Q: What surface does the binder cover?

A: It covers a mostly helical face of a putative transcriptional regulator from Alphaproteobacteria, where leucines and aromatic rings lie among charged side chains. All structures and binding effects here are predicted, and none is measured.

Q: Here is the target: MTKLNALKKKLLKRPDVRTEYVSLADEFSIAEALIRARAEADMTQEQVAERMQTSQSYVAKLESGRVSPSMKALQRYAAATGARLKISLEHAASQ

And the starting minibinder, with 63 residues and two helices: HLSGAARRELERLQREFEALRRELRAQLAAAPGGRAGRRQRRKLELGIALLRTFARAIARVMQ

Backbone model:
Amino acid sequence: MTKLNALKKKLLKRPDVRTEYVSLADEFSIAEALIRARAEADMTQEQVAERMQTSQSYVAKLESGRVSPSMKALQRYAAATGARLKISLEHAASQ
Amino acid sequence: HLSGAARRELERLQREFEALRRELRAQLAAAPGGRAGRRQRRKLELGIALLRTFARAIARVMQ
Repeated sequence: MTKLNALKKKLLKRPDVRTEYVSLADEFSIAEALIRARAEADMTQEQVAERMQTSQSYVAKLESGRVSPSMKALQRYAAATGARLKISLEHAASQ
Repeated sequence: HLSGAARRELERLQREFEALRRELRAQLAAAPGGRAGRRQRRKLELGIALLRTFARAIARVMQ
């Protein structure tokens, strides 16, 4: 993962890329939380999909950030993984 | 609007990110199943998602 960190730093030095990345950061944070919840439950995407009564490809799509999940989708994902859904808003650091 | 040099730089970076994403996906496919590989698979999945997010950011700059 050192290679990833080096590329990340290089890219974020560009103000134009940083602006667009910040606009996408919330979608990534949601995807990260979903992946972590599934990993903590020791479940595959297929197992989560089965509990959600949906397809494995839809679960993969949620975890990729390619969709903006509804509150209901997040609640169902949390239930499927045995996680509790908590939402908090924090004042942004200056950027 | 982007200069030709700036656009070429972004296109090169985009290819680097895509190549790394492919590399991480290959490592994920080879990672151990079950609890033994859980931490490794989680790290790879998060890295892939992060690389996709950066690729989307670069694409928006170049639009």

Each round is compared with the reference, the best design so far. What do the binder swaps A57→F and I58→M do?

A: In helix 2, A57 rests against target E20 and Y21, and I58 against target L11. Predicted binding is greatly reduced. The variant cannot be placed reliably on the target. The phenyl ring may be too bulky, but the two swaps' effects cannot be separated.

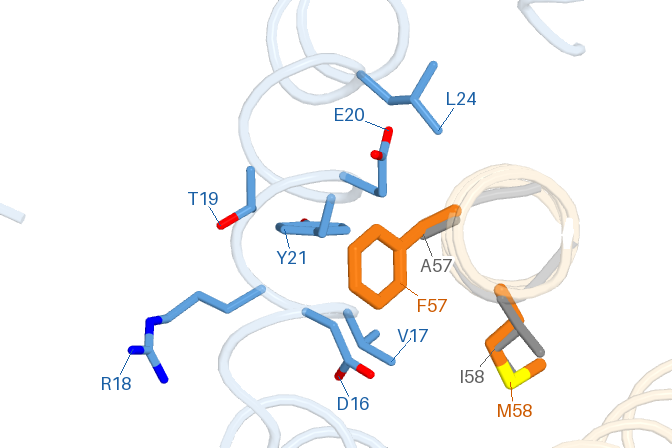
A57→F and I58→M overlaid on the reference pose near target E20 and Y21, with old side chains gray, new ones orange and target residues blue. In every panel, a dashed line is a polar contact in that particular model; only those that persist from model to model count as bonds in the text.

Q: What about L20→D?

A: L20, in helix 1, touches target K3, L4 and L7. Computed binding goes down. Aspartate forms a salt bridge with K3, but binder E23 loses its own, and binder L10 and L13 lose contacts too. The leucine's nonpolar packing probably helps seat this helix.

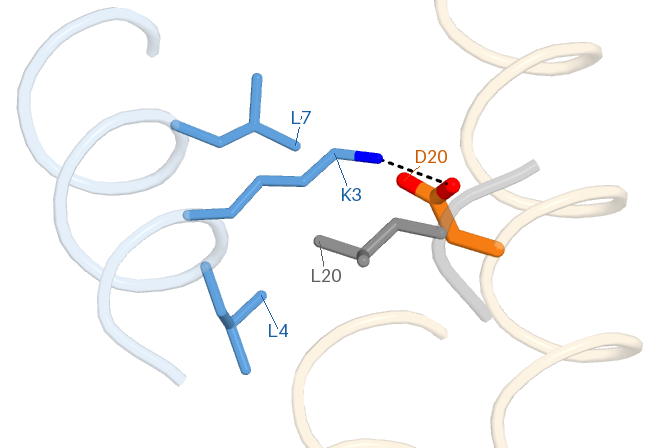
L20→D beside target K3, L4 and L7.

Q: And L51→F?

A: L51, in helix 2, meets target L4. Predicted affinity decreases sharply. Phenylalanine finds no lasting contact, while binder L50 and R56 lose their packing against target Y21 and L24, respectively. The ring may not fit, disturbing its neighbours.

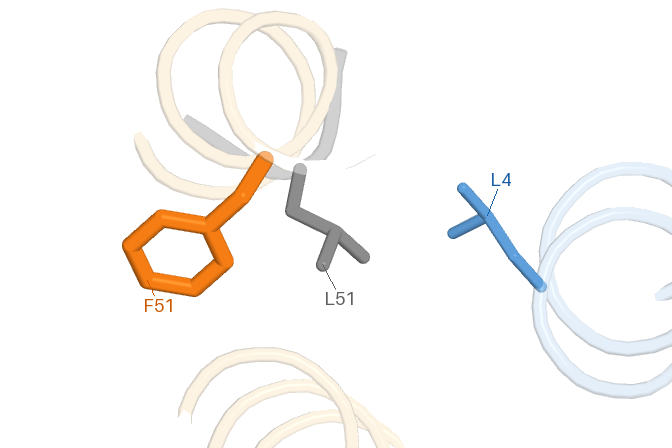
L51→F near target L4.

Q: What happens with R38→A and A49→V together?

A: In helix 2, R38 lies against target A39 and D42, and A49 against target F28. Predicted binding is essentially unchanged. The new alanine falls short of the target, while valine keeps the F28 contact. Both swaps seem tolerated, though opposing effects could cancel.

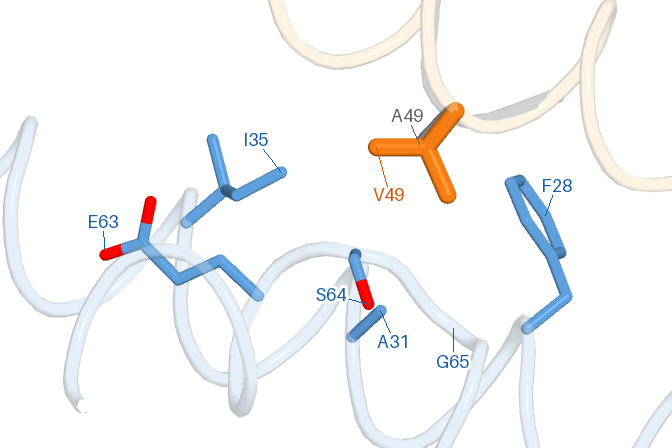
A49→V with target F28, A31 and I35.

Q: How does R35→P fare?

A: R35, early in helix 2, forms a salt bridge with target D42. Computed binding stays about level. Proline only grazes D42, suggesting that this peripheral bridge adds little.

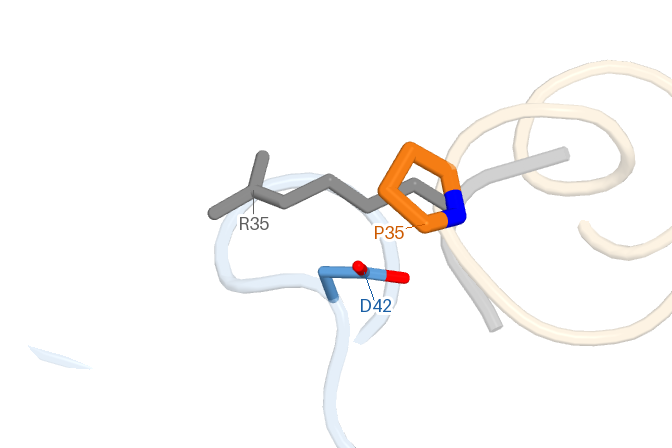
R35→P beside target D42.

Q: What does L46→I do?

A: L46, midway along helix 2, contacts target E32, I35 and R36. Predicted affinity increases, and this variant becomes the reference. Isoleucine keeps those partners and also reaches target F28, so its branching near the backbone probably suits this patch better.

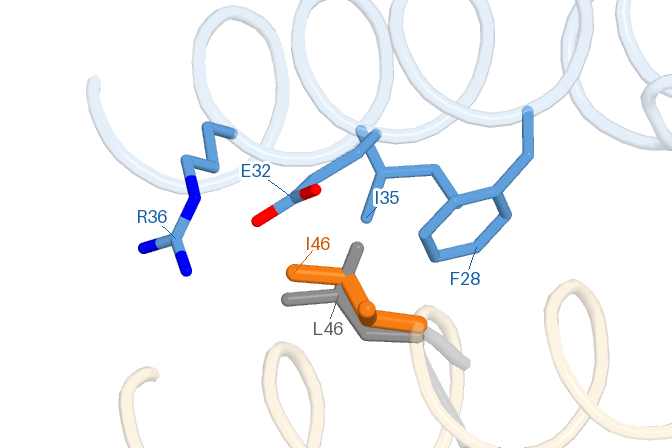
L46→I among target F28, E32, I35 and R36.

Q: And R52→T?

A: R52, in helix 2, touches target S64 and R66, putting two positive charges close together. Predicted binding is improved, and the swap is carried forward. Threonine still touches R66 but is neutral, which likely relieves repulsion.

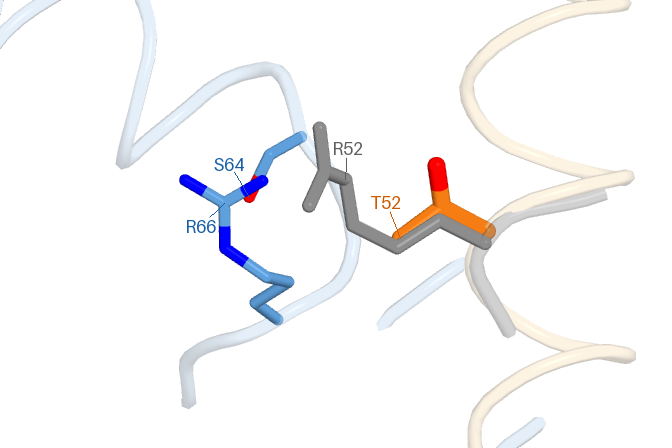
R52→T near target S64 and R66.

Q: What about R42→Q?

A: R42, in helix 2, lies against target A39 and the likewise positive R36. Computed binding hardly moves, so the reference keeps arginine. Glutamine holds both contacts without the charge, suggesting that repulsion costs little here.

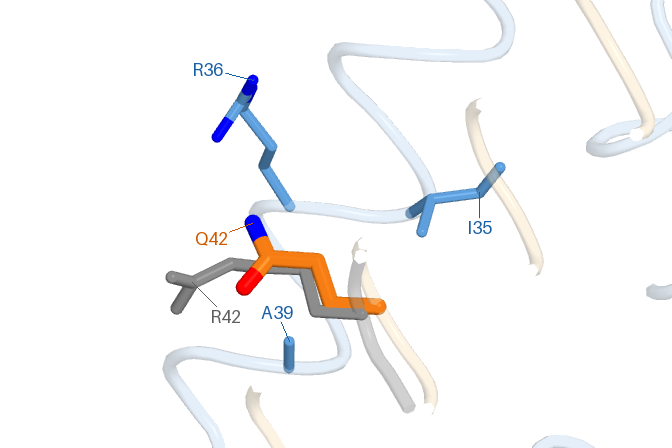
R42→Q beside target R36 and A39.

Q: What follows from T53→E?

A: T53, in helix 2, nestles among target Y21, L24 and F28. By the model, the variant is far less likely to bind. Glutamate touches target F28 and G65, loses Y21 and L24, and approaches the negative target E27. Lost packing and repulsion probably both contribute.

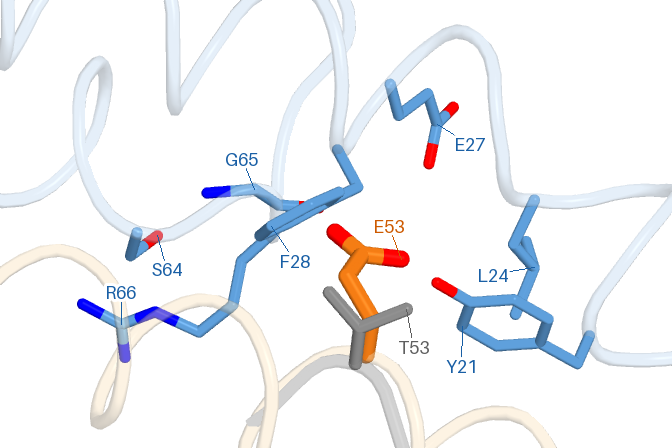
T53→E among target Y21, L24, E27 and F28.

Q: How about F17→I with A55→E?

A: F17, in helix 1, covers target L7 and L11, while A55, in helix 2, has no consistent target partner. Computed binding goes up, and both swaps enter the reference. Isoleucine keeps only L11, and glutamate forms a salt bridge with target R66, although binder R21 now also sits near that positive charge. The bridge is a plausible reason, but neither swap is tested alone.

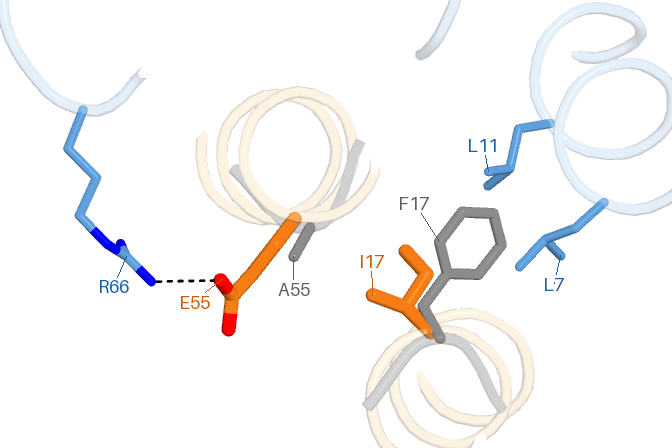
F17→I and A55→E with target L7, L11 and R66.

Q: What does L13→Y do?

A: L13, in helix 1, leans on target K10 and L11. Predicted affinity is about the same, and leucine stays. Tyrosine adds target L7, but binder I17 loses L11, perhaps an even trade.

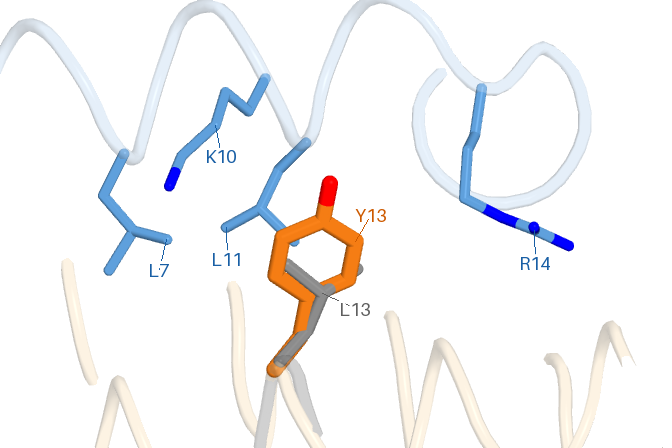
L13→Y near target L7, K10 and L11.

Q: And A57→L?

A: The methyl group of A57 still sits against target E20 and Y21. Computed binding goes down steeply. Leucine keeps both and reaches target F28, while contacts shift along both binder helices. The extra bulk probably forces the binder to sit differently.

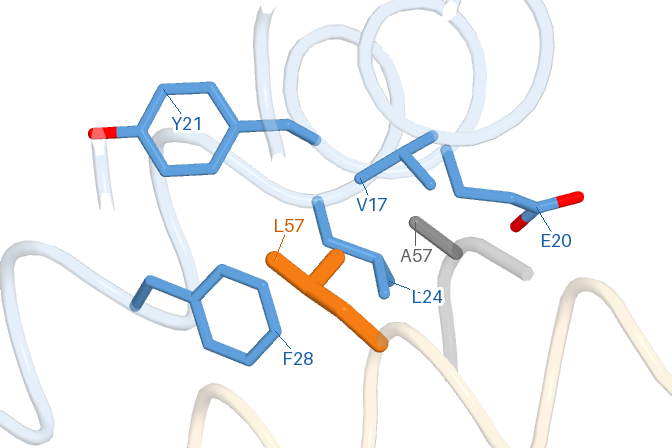
A57→L among target E20, Y21 and F28.

Q: What about E23→F plus L50→K?

A: E23, in helix 1, pairs with the charge of target K3, and L50, in helix 2, touches target L4, Y21 and F28. Predicted binding is roughly unchanged, and neither swap is kept. Phenylalanine makes no stable target contact, while lysine retains L4 and F28 but nears the positive target K8. Its long carbon chain may partly replace leucine, though the contacts do not explain why the losses cost so little.

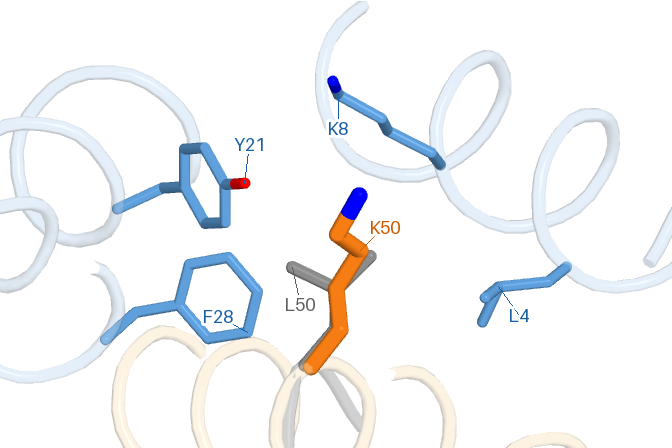
L50→K with target L4, K8, Y21 and F28.

Q: How does R35→P behave on the current reference?

A: Here R35 only brushes target D42. The model finds the variant about as likely to bind, and the reference stands. Proline makes equally faint contact, again suggesting a minor role for this position.

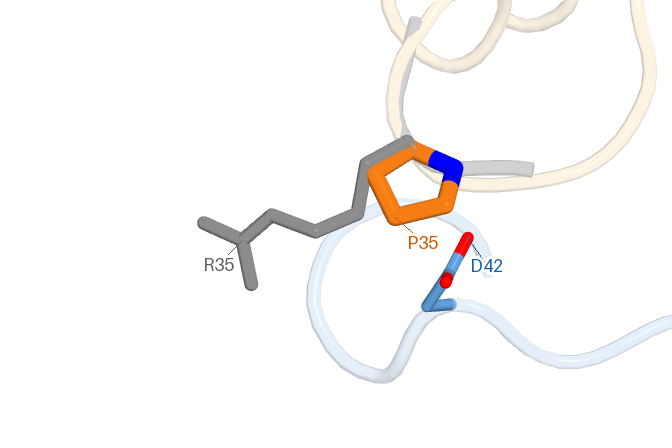
R35→P near target D42.

Q: And E45→K?

A: E45, in helix 2, touches target I35 and forms a salt bridge with target R38. Predicted affinity holds about steady, so glutamate remains. Lysine keeps the I35 contact but puts a positive charge beside that arginine. Water may screen these charges enough that their pairing matters little.

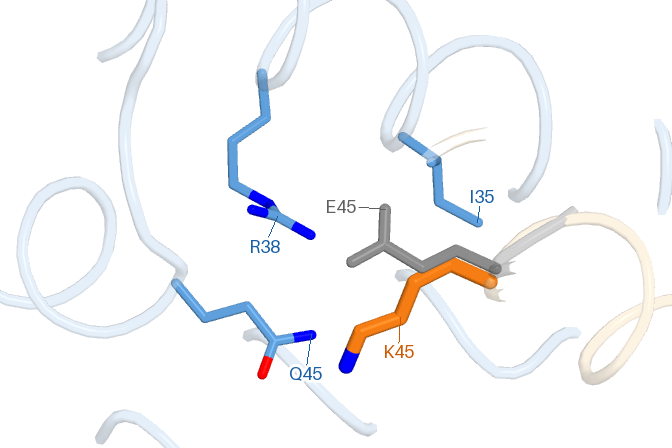
E45→K beside target I35 and R38.

Q: What happens with A57→E?

A: A57 is tucked against target E20 and Y21. Predicted binding is severely reduced. No dependable bound arrangement emerges, so the new contacts are unknown. Tight space would fit all the larger residues tried here, and target E20 may also repel glutamate.

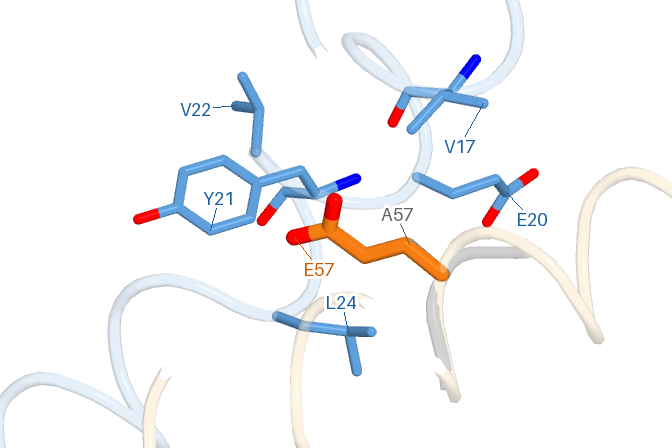
A57→E overlaid on the reference pose near target E20 and Y21.

Q: Which design is best overall?

A: The one carrying F17→I, L46→I, R52→T and A55→E, whose predicted binding is greatly improved over the start: HLSGAARRELERLQREIEALRRELRAQLAAAPGGRAGRRQRRKLEIGIALLTTFERAIARVMQ

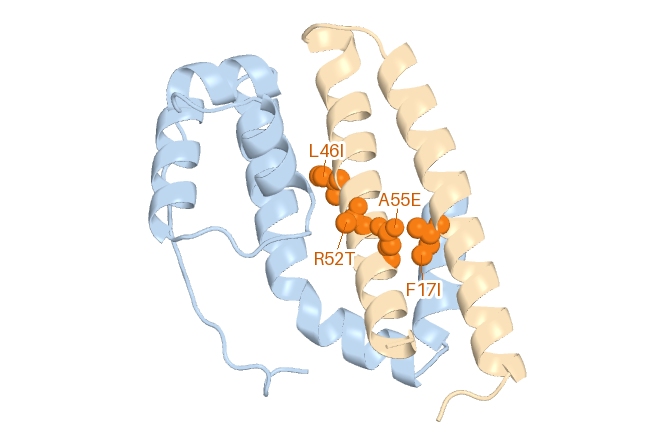
The whole final complex, with the target pale blue, the binder pale orange and side chains that differ from the start as orange spheres.

Q: So what does this target want from a binder?

A: The predictions favor a close, largely nonpolar fit along binder helix 2: isoleucine at 46 against target F28 and I35, a compact neutral residue such as threonine at 53, and a small alanine at 57 against target E20 and Y21. They also favor leucines at binder 20 and 51, over target L4. Binder F54, R56 and R60 contact the target broadly, though no round tests them.

Near target R66, the predictions prefer neutral threonine to arginine at binder 52, and glutamate at 55 when combined with isoleucine at 17. Binder 13, 35, 42 and 45 tolerate the swaps tried. The changes to avoid in the binder are larger side chains at 57, phenylalanine at 51, and acidic residues at 20 or 53.